# Substitutions in a minibinder directed at Legionella CheW

The target was the chemotaxis protein CheW from Legionella.

Target sequence: MMSNQSDSEKQLVIFRLQQEEFGIDIMQVREIVPMMIISRLPNAPNHIEGVINLRGRVIPVMNLNERLGLSQFSESIQPKRIVVVEVDEATIGLLVDDVPEILRIAKDKIESSSEIIKKRKNAWYIQGVGKLDTRLIIILDLSEILSLADQNLVENASHGEAHE

Starting minibinder sequence: MAKIKVRREPGVVVLSYGNYVVRIKLPDEGAEVSVRPNGQITIRADDRTIYIYSLESLLEGLDDDDDYATVTLVSSSDPNRVLEVELRRAE

Modelled complex:
Amino acid sequence: MMSNQSDSEKQLVIFRLQQEEFGIDIMQVREIVPMMIISRLPNAPNHIEGVINLRGRVIPVMNLNERLGLSQFSESIQPKRIVVVEVDEATIGLLVDDVPEILRIAKDKIESSSEIIKKRKNAWYIQGVGKLDTRLIIILDLSEILSLADQNLVENASHGEAHE
Amino acid sequence: MAKIKVRREPGVVVLSYGNYVVRIKLPDEGAEVSVRPNGQITIRADDRTIYIYSLESLLEGLDDDDDYATVTLVSSSDPNRVLEVELRRAE
Repeated sequence: MMSNQSDSEKQLVIFRLQQEEFGIDIMQVREIVPMMIISRLPNAPNHIEGVINLRGRVIPVMNLNERLGLSQFSESIQPKRIVVVEVDEATIGLLVDDVPEILRIAKDKIESSSEIIKKRKNAWYIQGVGKLDTRLIIILDLSEILSLADQNLVENASHGEAHE
Repeated sequence: MAKIKVRREPGVVVLSYGNYVVRIKLPDEGAEVSVRPNGQITIRADDRTIYIYSLESLLEGLDDDDDYATVTLVSSSDPNRVLEVELRRAE
């Protein structure tokens, strides 16, 4: 029976950055694609890898490890993935280390960001934390991760502007 | 916006959207398929074999001059696990 699962559950796309598990709401995901050729953007911030051409659509790609200040010491046996998301009308690719799973999680297993912010000053990107037995899943606030400056880069890449 | 109509045949899911027909060859008969009103398509073969794609993005793979194209979907966890998709523009 599928009656009220959306009211009591969240569906998260789970991905890895280094040794940690992260999640985003599946409703924000447009698609997940394998690693592709990324063309560099001049003068882009370090966390912007460049752009990809996804079937004729130019999409900027953000390196989440760089955006969140994470180290890439670990060797990954899984090929990297690009998670294409839509946030506030912006379409952007998130470069992540792995996408192992889609998880259905009860909302009462999620600790809200307001409680997390009270405990940690460096948790600006956290919407919440899902707690499942031995797993801790950091749920990202994509609106906070995609800054105004990053949104301007998304707009410029989409329009292909040569001046300004 | 045109309504997305979904029909399941043996081993295939058929989506009808406007004058487009999209046929997705499933990994097995038990695969779970979800098509949301915004065009998100999720195919789950098992806990580890998942495909998430946008109908709109897939249709961008069909050039304006062509009535037919194929696209390969790659699973989120394994680049060697692929599904074939046929895209057609009906007359």

All structures and binding changes described here were computed rather than measured in the laboratory.

## Gln40 to Ser and Ser77 to Asp

In the predictions, changing binder Gln40 to Ser and Ser77 to Asp appeared to compromise binding severely. Gln40 had hydrogen-bonded to the backbone of target Ile26 and Val29, while Ser77 had only grazed target Arg81 and Val99. Serine may have been too short to replace glutamine, but the mutant could not be placed reliably, and neither substitution could be blamed alone. The starting sequence remained the working design.

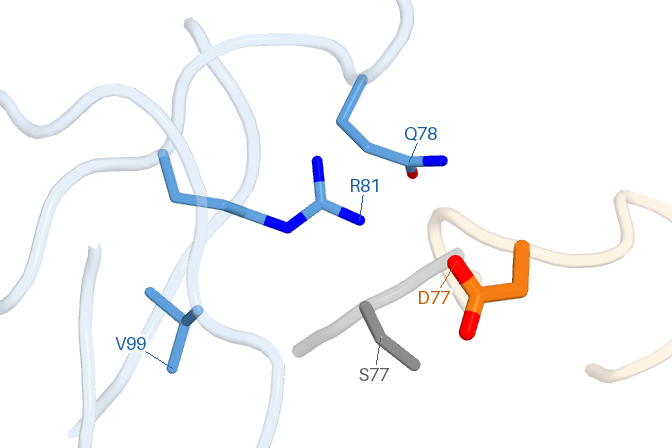
Binder Ser77 to Asp is overlaid on the earlier pose, with the old side chain gray, the new one orange, and target Gln78, Arg81 and Val99 blue. Only one of the repeated predictions is pictured each time, with dashes for its possible hydrogen bonds; the text goes by what most predictions agree on, which may be fewer bonds.

## Ile52 to Lys

The binder with Ile52 to Lys was predicted to underperform the working design by a wide margin. Ile52 had paired its strand backbone with that of target Ile32 and rested its side chain against target Ile32 and Ile102. No dependable complex emerged for the mutant, plausibly because this hydrophobic patch offered nothing to offset burying a charge.

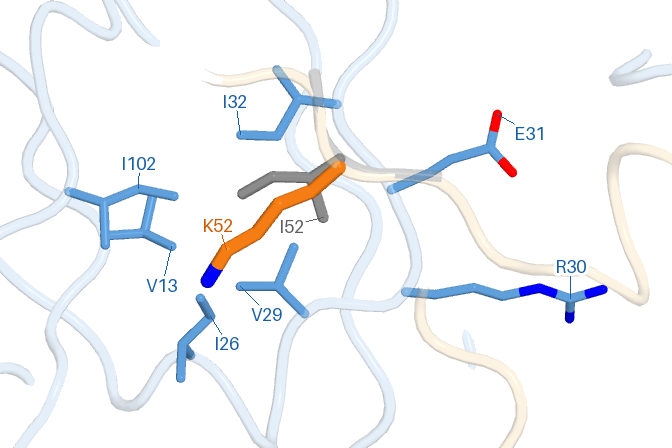
Binder Ile52 to Lys is superimposed on the earlier pose near target Ile26, Ile32 and Ile102.

## Ser34 to Thr

The Ser34 to Thr mutant was computationally classified as affinity-enhancing and became the working design. Neither residue at this binder position touched the target consistently, so contacts did not explain the gain. Threonine generally favors β-strands and may have steadied the one it occupied.

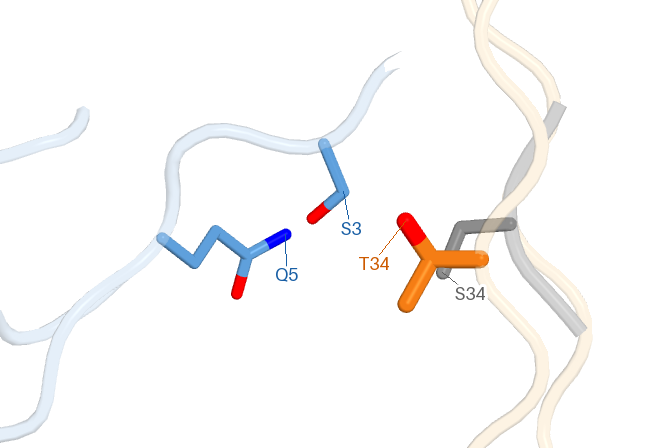
Binder Ser34 to Thr is shown with target Ser3 and Gln5.

## Glu32 to Lys, Asn38 to Tyr, Arg48 to Leu and Ile52 to Ala

As modelled, Glu32 to Lys, Asn38 to Tyr, Arg48 to Leu and Ile52 to Ala together appeared to weaken binding greatly. Binder Glu32 had formed a salt bridge with target Arg104, whereas Asn38 and Arg48 had been marginal contacts. Shortening binder Ile52 probably removed central packing, although the mutant's uncertain placement and multiple changes left the cause open.

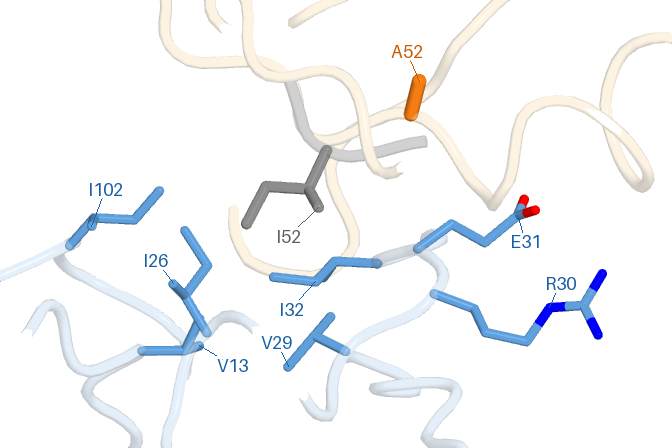
Binder Ile52 to Ala is laid onto the earlier pose beside target Ile26, Ile32 and Ile102.

## Ile52 to Val

With Ile52 to Val alone, the binder fell short of the working design in predicted binding. Valine preserved the backbone pairing with target Ile32 and the packing against target Glu31 and Ile32, but no longer reached target Ile26 or Ile102. The site therefore seemed sensitive to the loss of a single carbon.

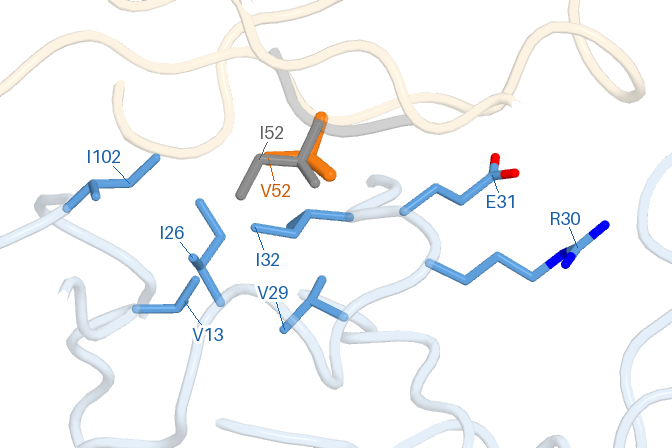
Binder Ile52 to Val is shown among target Ile26, Glu31, Ile32 and Ile102.

## Glu32 to Asp

The Glu32 to Asp mutant was predicted to be roughly affinity-neutral and was not carried forward. The shorter aspartate lost the salt bridge to target Arg104 and found no lasting replacement, suggesting that this ion pair had contributed little.

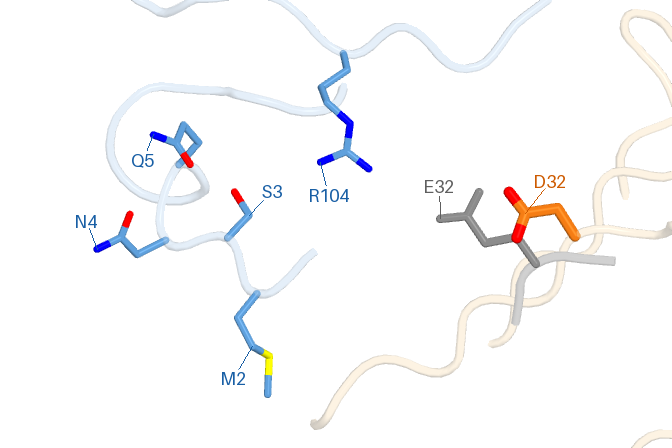
Binder Glu32 to Asp appears with target Asn4, Gln5 and Arg104.

## Glu32 to Gln, Ile50 to Leu, Ile52 to Thr and Leu58 to His

According to the calculations, combining Glu32 to Gln, Ile50 to Leu, Ile52 to Thr and Leu58 to His appeared to impair binding sharply. Binder Ile50 had lain against target Glu101 and Ile102, extending the packing made by binder Ile52, while binder Leu58 had scarcely met target Arg55. No credible bound arrangement was found. Reshaping one isoleucine and replacing the other with a small polar residue offered a likely, though unisolated, explanation.

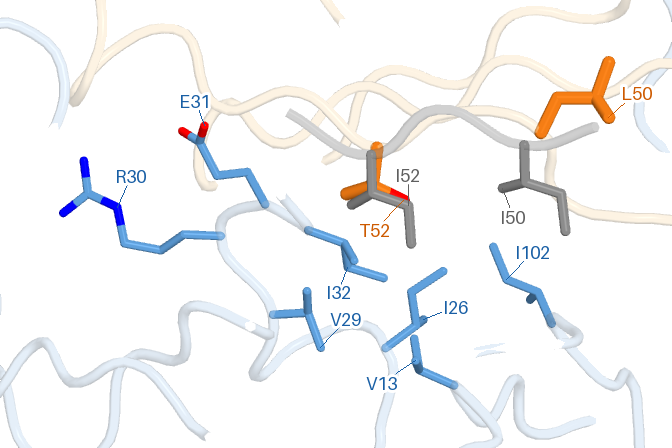
Binder Ile52 to Thr and Ile50 to Leu are overlaid on the earlier pose near target Ile26, Ile32 and Ile102.

## Ser54 to Thr

The binder carrying Ser54 to Thr was expected to bind less well than the working design. Threonine still lay against target Arg30 but lost serine's backbone hydrogen bond to it, and the bond from binder Ser57 to target Arg55 also disappeared. The added methyl group may have disturbed the strand pairing and the nearby helix.

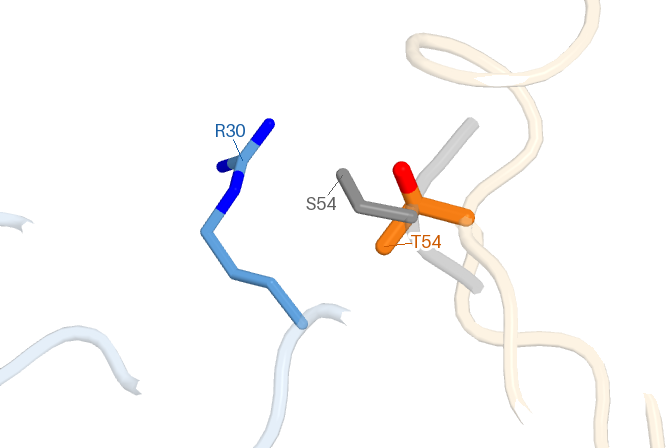
Binder Ser54 to Thr is shown beside target Arg30.

## Arg36 to Gln

Modelling classed the Arg36 to Gln mutant as affinity-reducing. Binder Arg36 had covered Ile26 and Met27 in a target helix, whereas glutamine reached only Met27. Arginine had apparently been useful for the packing surface of its long side chain.

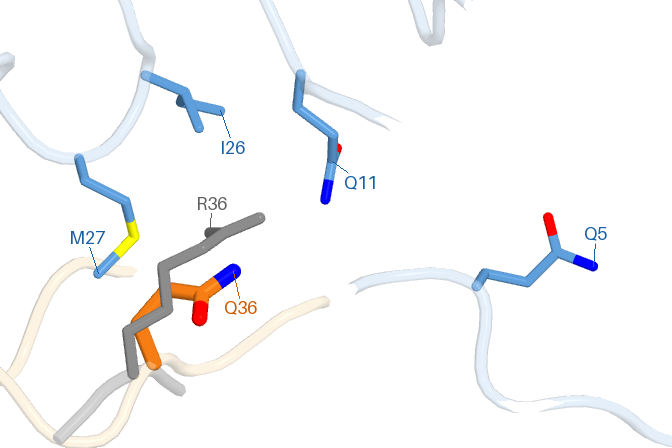
Binder Arg36 to Gln is drawn with target Gln11, Ile26 and Met27.

## Val33 to Thr, Tyr53 to Glu, Glu60 to Thr and Ser77 to Asn

In the predictions, Val33 to Thr, Tyr53 to Glu, Glu60 to Thr and Ser77 to Asn jointly appeared to compromise binding heavily. Of these binder residues, only Tyr53 had made a substantial contact, against target Glu31. A glutamate there could have caused charge repulsion, but the mutant yielded no trustworthy complex in which to check this.

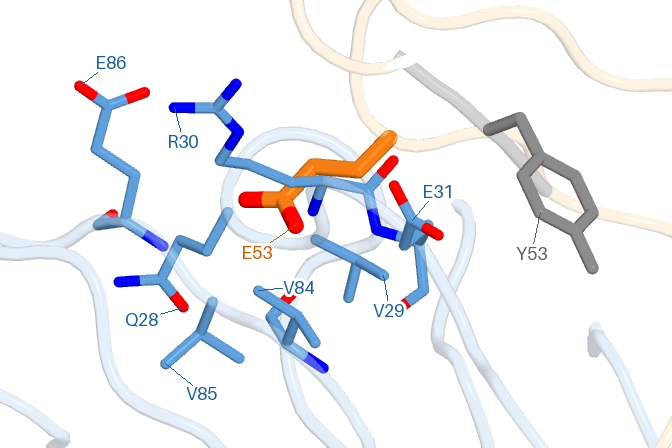
Binder Tyr53 to Glu is superimposed on the earlier pose near target Arg30, Glu31 and Glu86.

## Glu32 to Met, Arg36 to His, Tyr53 to Ser and Ser77 to Asp

The binder with Glu32 to Met, Arg36 to His, Tyr53 to Ser and Ser77 to Asp trailed far behind the working design in computed binding. Its position on the target was unresolved. Smaller side chains at binder positions 36 and 53 may have given up packing against target Ile26, Met27 and Glu31, although the four effects could not be separated.

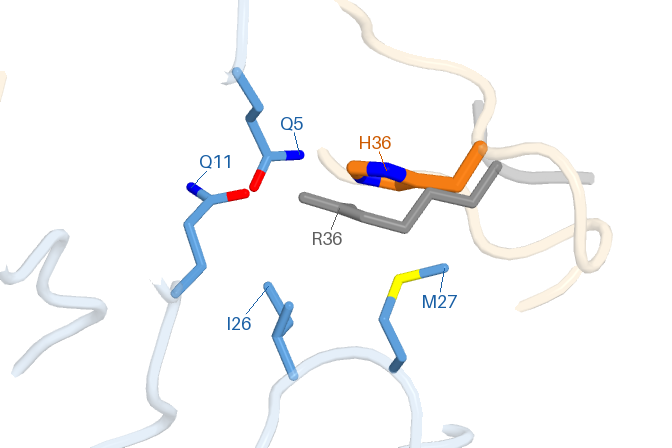
Binder Arg36 to His is shown with target Gln11, Ile26 and Met27.

## Arg36 to Tyr, Arg44 to Met, Ser77 to Asn and Pro79 to Asp

The mutant combining Arg36 to Tyr, Arg44 to Met, Ser77 to Asn and Pro79 to Asp was predicted to be strongly affinity-enhancing and became the working design. Binder Tyr36 retained the packing against target Ile26 and Met27 and added a hydrogen bond to target Gln11. Binder Arg44 had bonded to the backbone of target Ile102 but sat near the like-charged target Arg104. Methionine instead packed against Ile102, presumably relieving repulsion.

In the binder loop, Asn77 gained a hydrogen bond to the backbone of target Pro100, Asp79 formed a salt bridge with target Arg81, and the unchanged Ser76 bonded to the backbone of target Ile32. No single substitution could be credited with the gain.

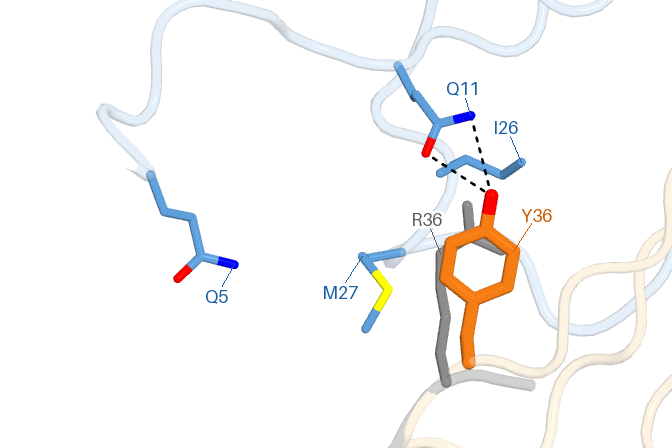
Binder Arg36 to Tyr appears beside target Gln11, Ile26 and Met27.

## Glu32 to Arg and Asp78 to Ala

As modelled, Glu32 to Arg with Asp78 to Ala appeared to boost binding, and both entered the working design. Binder Asp78 had only brushed target Arg81, whereas Ala78 hydrogen-bonded to it through the binder backbone. Binder Arg32 made no persistent contact, so the salt bridge to target Arg104 vanished, as did that from binder Asp79 to target Arg81. Both bridges thus seemed dispensable, though which substitution helped remained unclear.

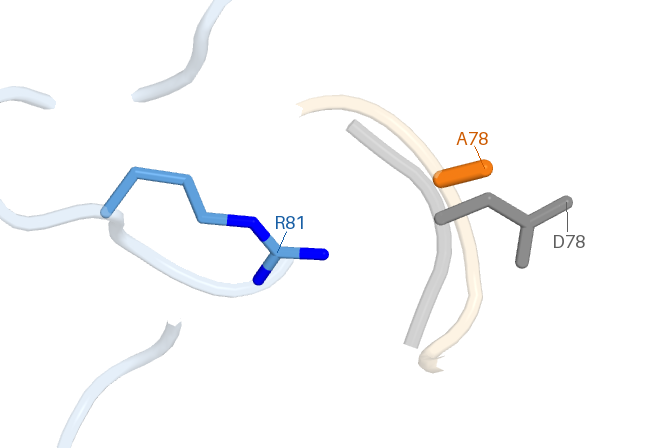
Binder Asp78 to Ala is shown with target Arg81.

## Asn38 to Gln, Leu58 to Val, Asn77 to Asp and Asp79 to Asn

The binder with Asn38 to Gln, Leu58 to Val, Asn77 to Asp and Asp79 to Asn was predicted to underperform the working design badly. Binder Gln38 still touched target Met27 but lost the hydrogen bond to its backbone. Binder Asp77, lacking a side-chain donor, gave up the bond to target Pro100 and instead met target Arg81 through its own backbone. Val58 and Asn79 made no stable target contact.

Binder Tyr53 also lost its packing against target Val33, and binder Ser76 its bond to target Ile32. New contacts from binder Gln40 and Thr42 apparently did not compensate for the combined losses.

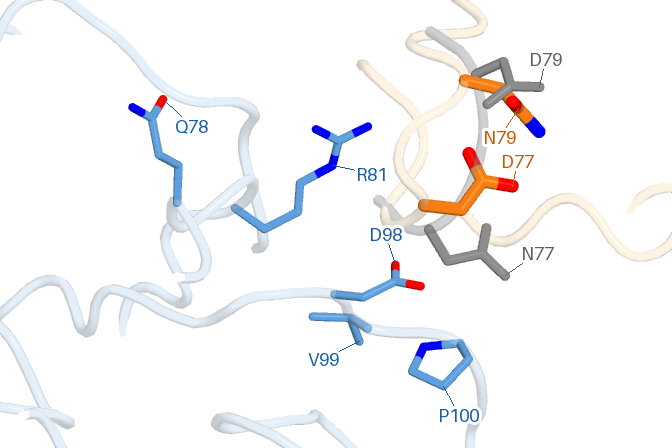
Binder Asn77 to Asp and Asp79 to Asn are drawn with target Arg81, Asp98 and Pro100.

## Ile52 to Val and Gly61 to Met

The mutant with Ile52 to Val and Gly61 to Met was computationally classified as strongly affinity-reducing. The binder shifted on the target, and Val52 lost both the contact with target Ile102 and the backbone pairing with target Ile32. Target Arg55 gained packing from binder Met61 and a salt bridge from binder Glu60, but lost its bond to binder Ser57. Binder Pro37 and Tyr53 also parted from target Met27 and Val33, respectively. Valine had been unfavorable alone in an earlier background, and the bulky methionine may have added to the disruption.

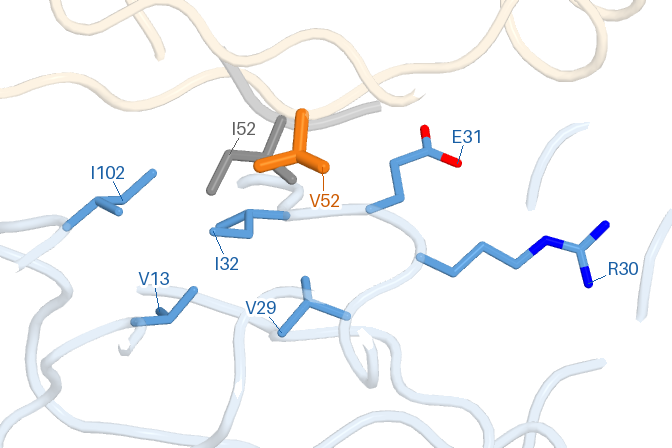
Binder Ile52 to Val is shown near target Glu31, Ile32 and Ile102.

## The final design and the preferences of CheW

The best design carried Glu32 to Arg, Ser34 to Thr, Arg36 to Tyr, Arg44 to Met, Ser77 to Asn, Asp78 to Ala and Pro79 to Asp. Its predicted binding far exceeded that of the start, and its interface was modelled with confidence.

Final sequence: MAKIKVRREPGVVVLSYGNYVVRIKLPDEGARVTVYPNGQITIMADDRTIYIYSLESLLEGLDDDDDYATVTLVSSNADNRVLEVELRRAE

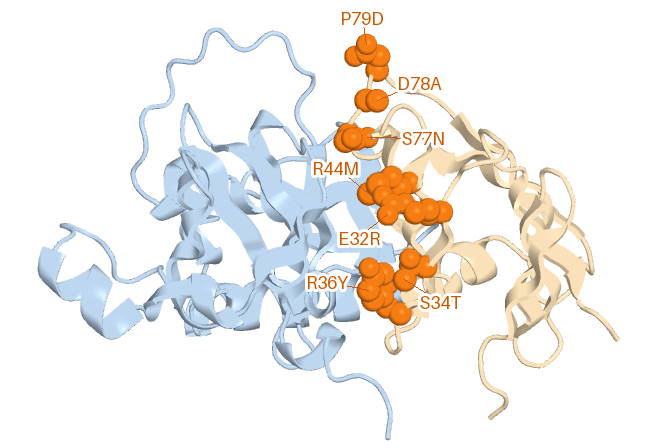
The final complex is shown with the target pale blue, the binder pale orange and the side chains that differ from the start as orange spheres.

The predictions favored a binder strand paired through positions 52 and 54 with target Ile32 and Arg30. Isoleucine suited position 52 better than valine or lysine, and serine suited position 54 better than threonine. Around this strand, hydrophobic binder Ile50 and Met44 covered target Ile102, and aromatic binder Tyr53 lay against target Glu31 and Val33.

Near target Ile26 and Met27, the favored binder had a large packing residue at position 36, with the amides Asn38 and Gln40 bonding to the target backbone. Binder Ser57 supplied hydrogen bonds to target Glu31 and Arg55. The binder loop at positions 75 to 78 offered its backbone to target Arg81 and an asparagine donor to target Pro100.

The predictions disfavored shrinking or charging binder position 52, branching position 54 and reducing the reach of position 36. Overall, they favored close packing and backbone hydrogen bonds over the preservation of salt bridges to target Arg104 and Arg81.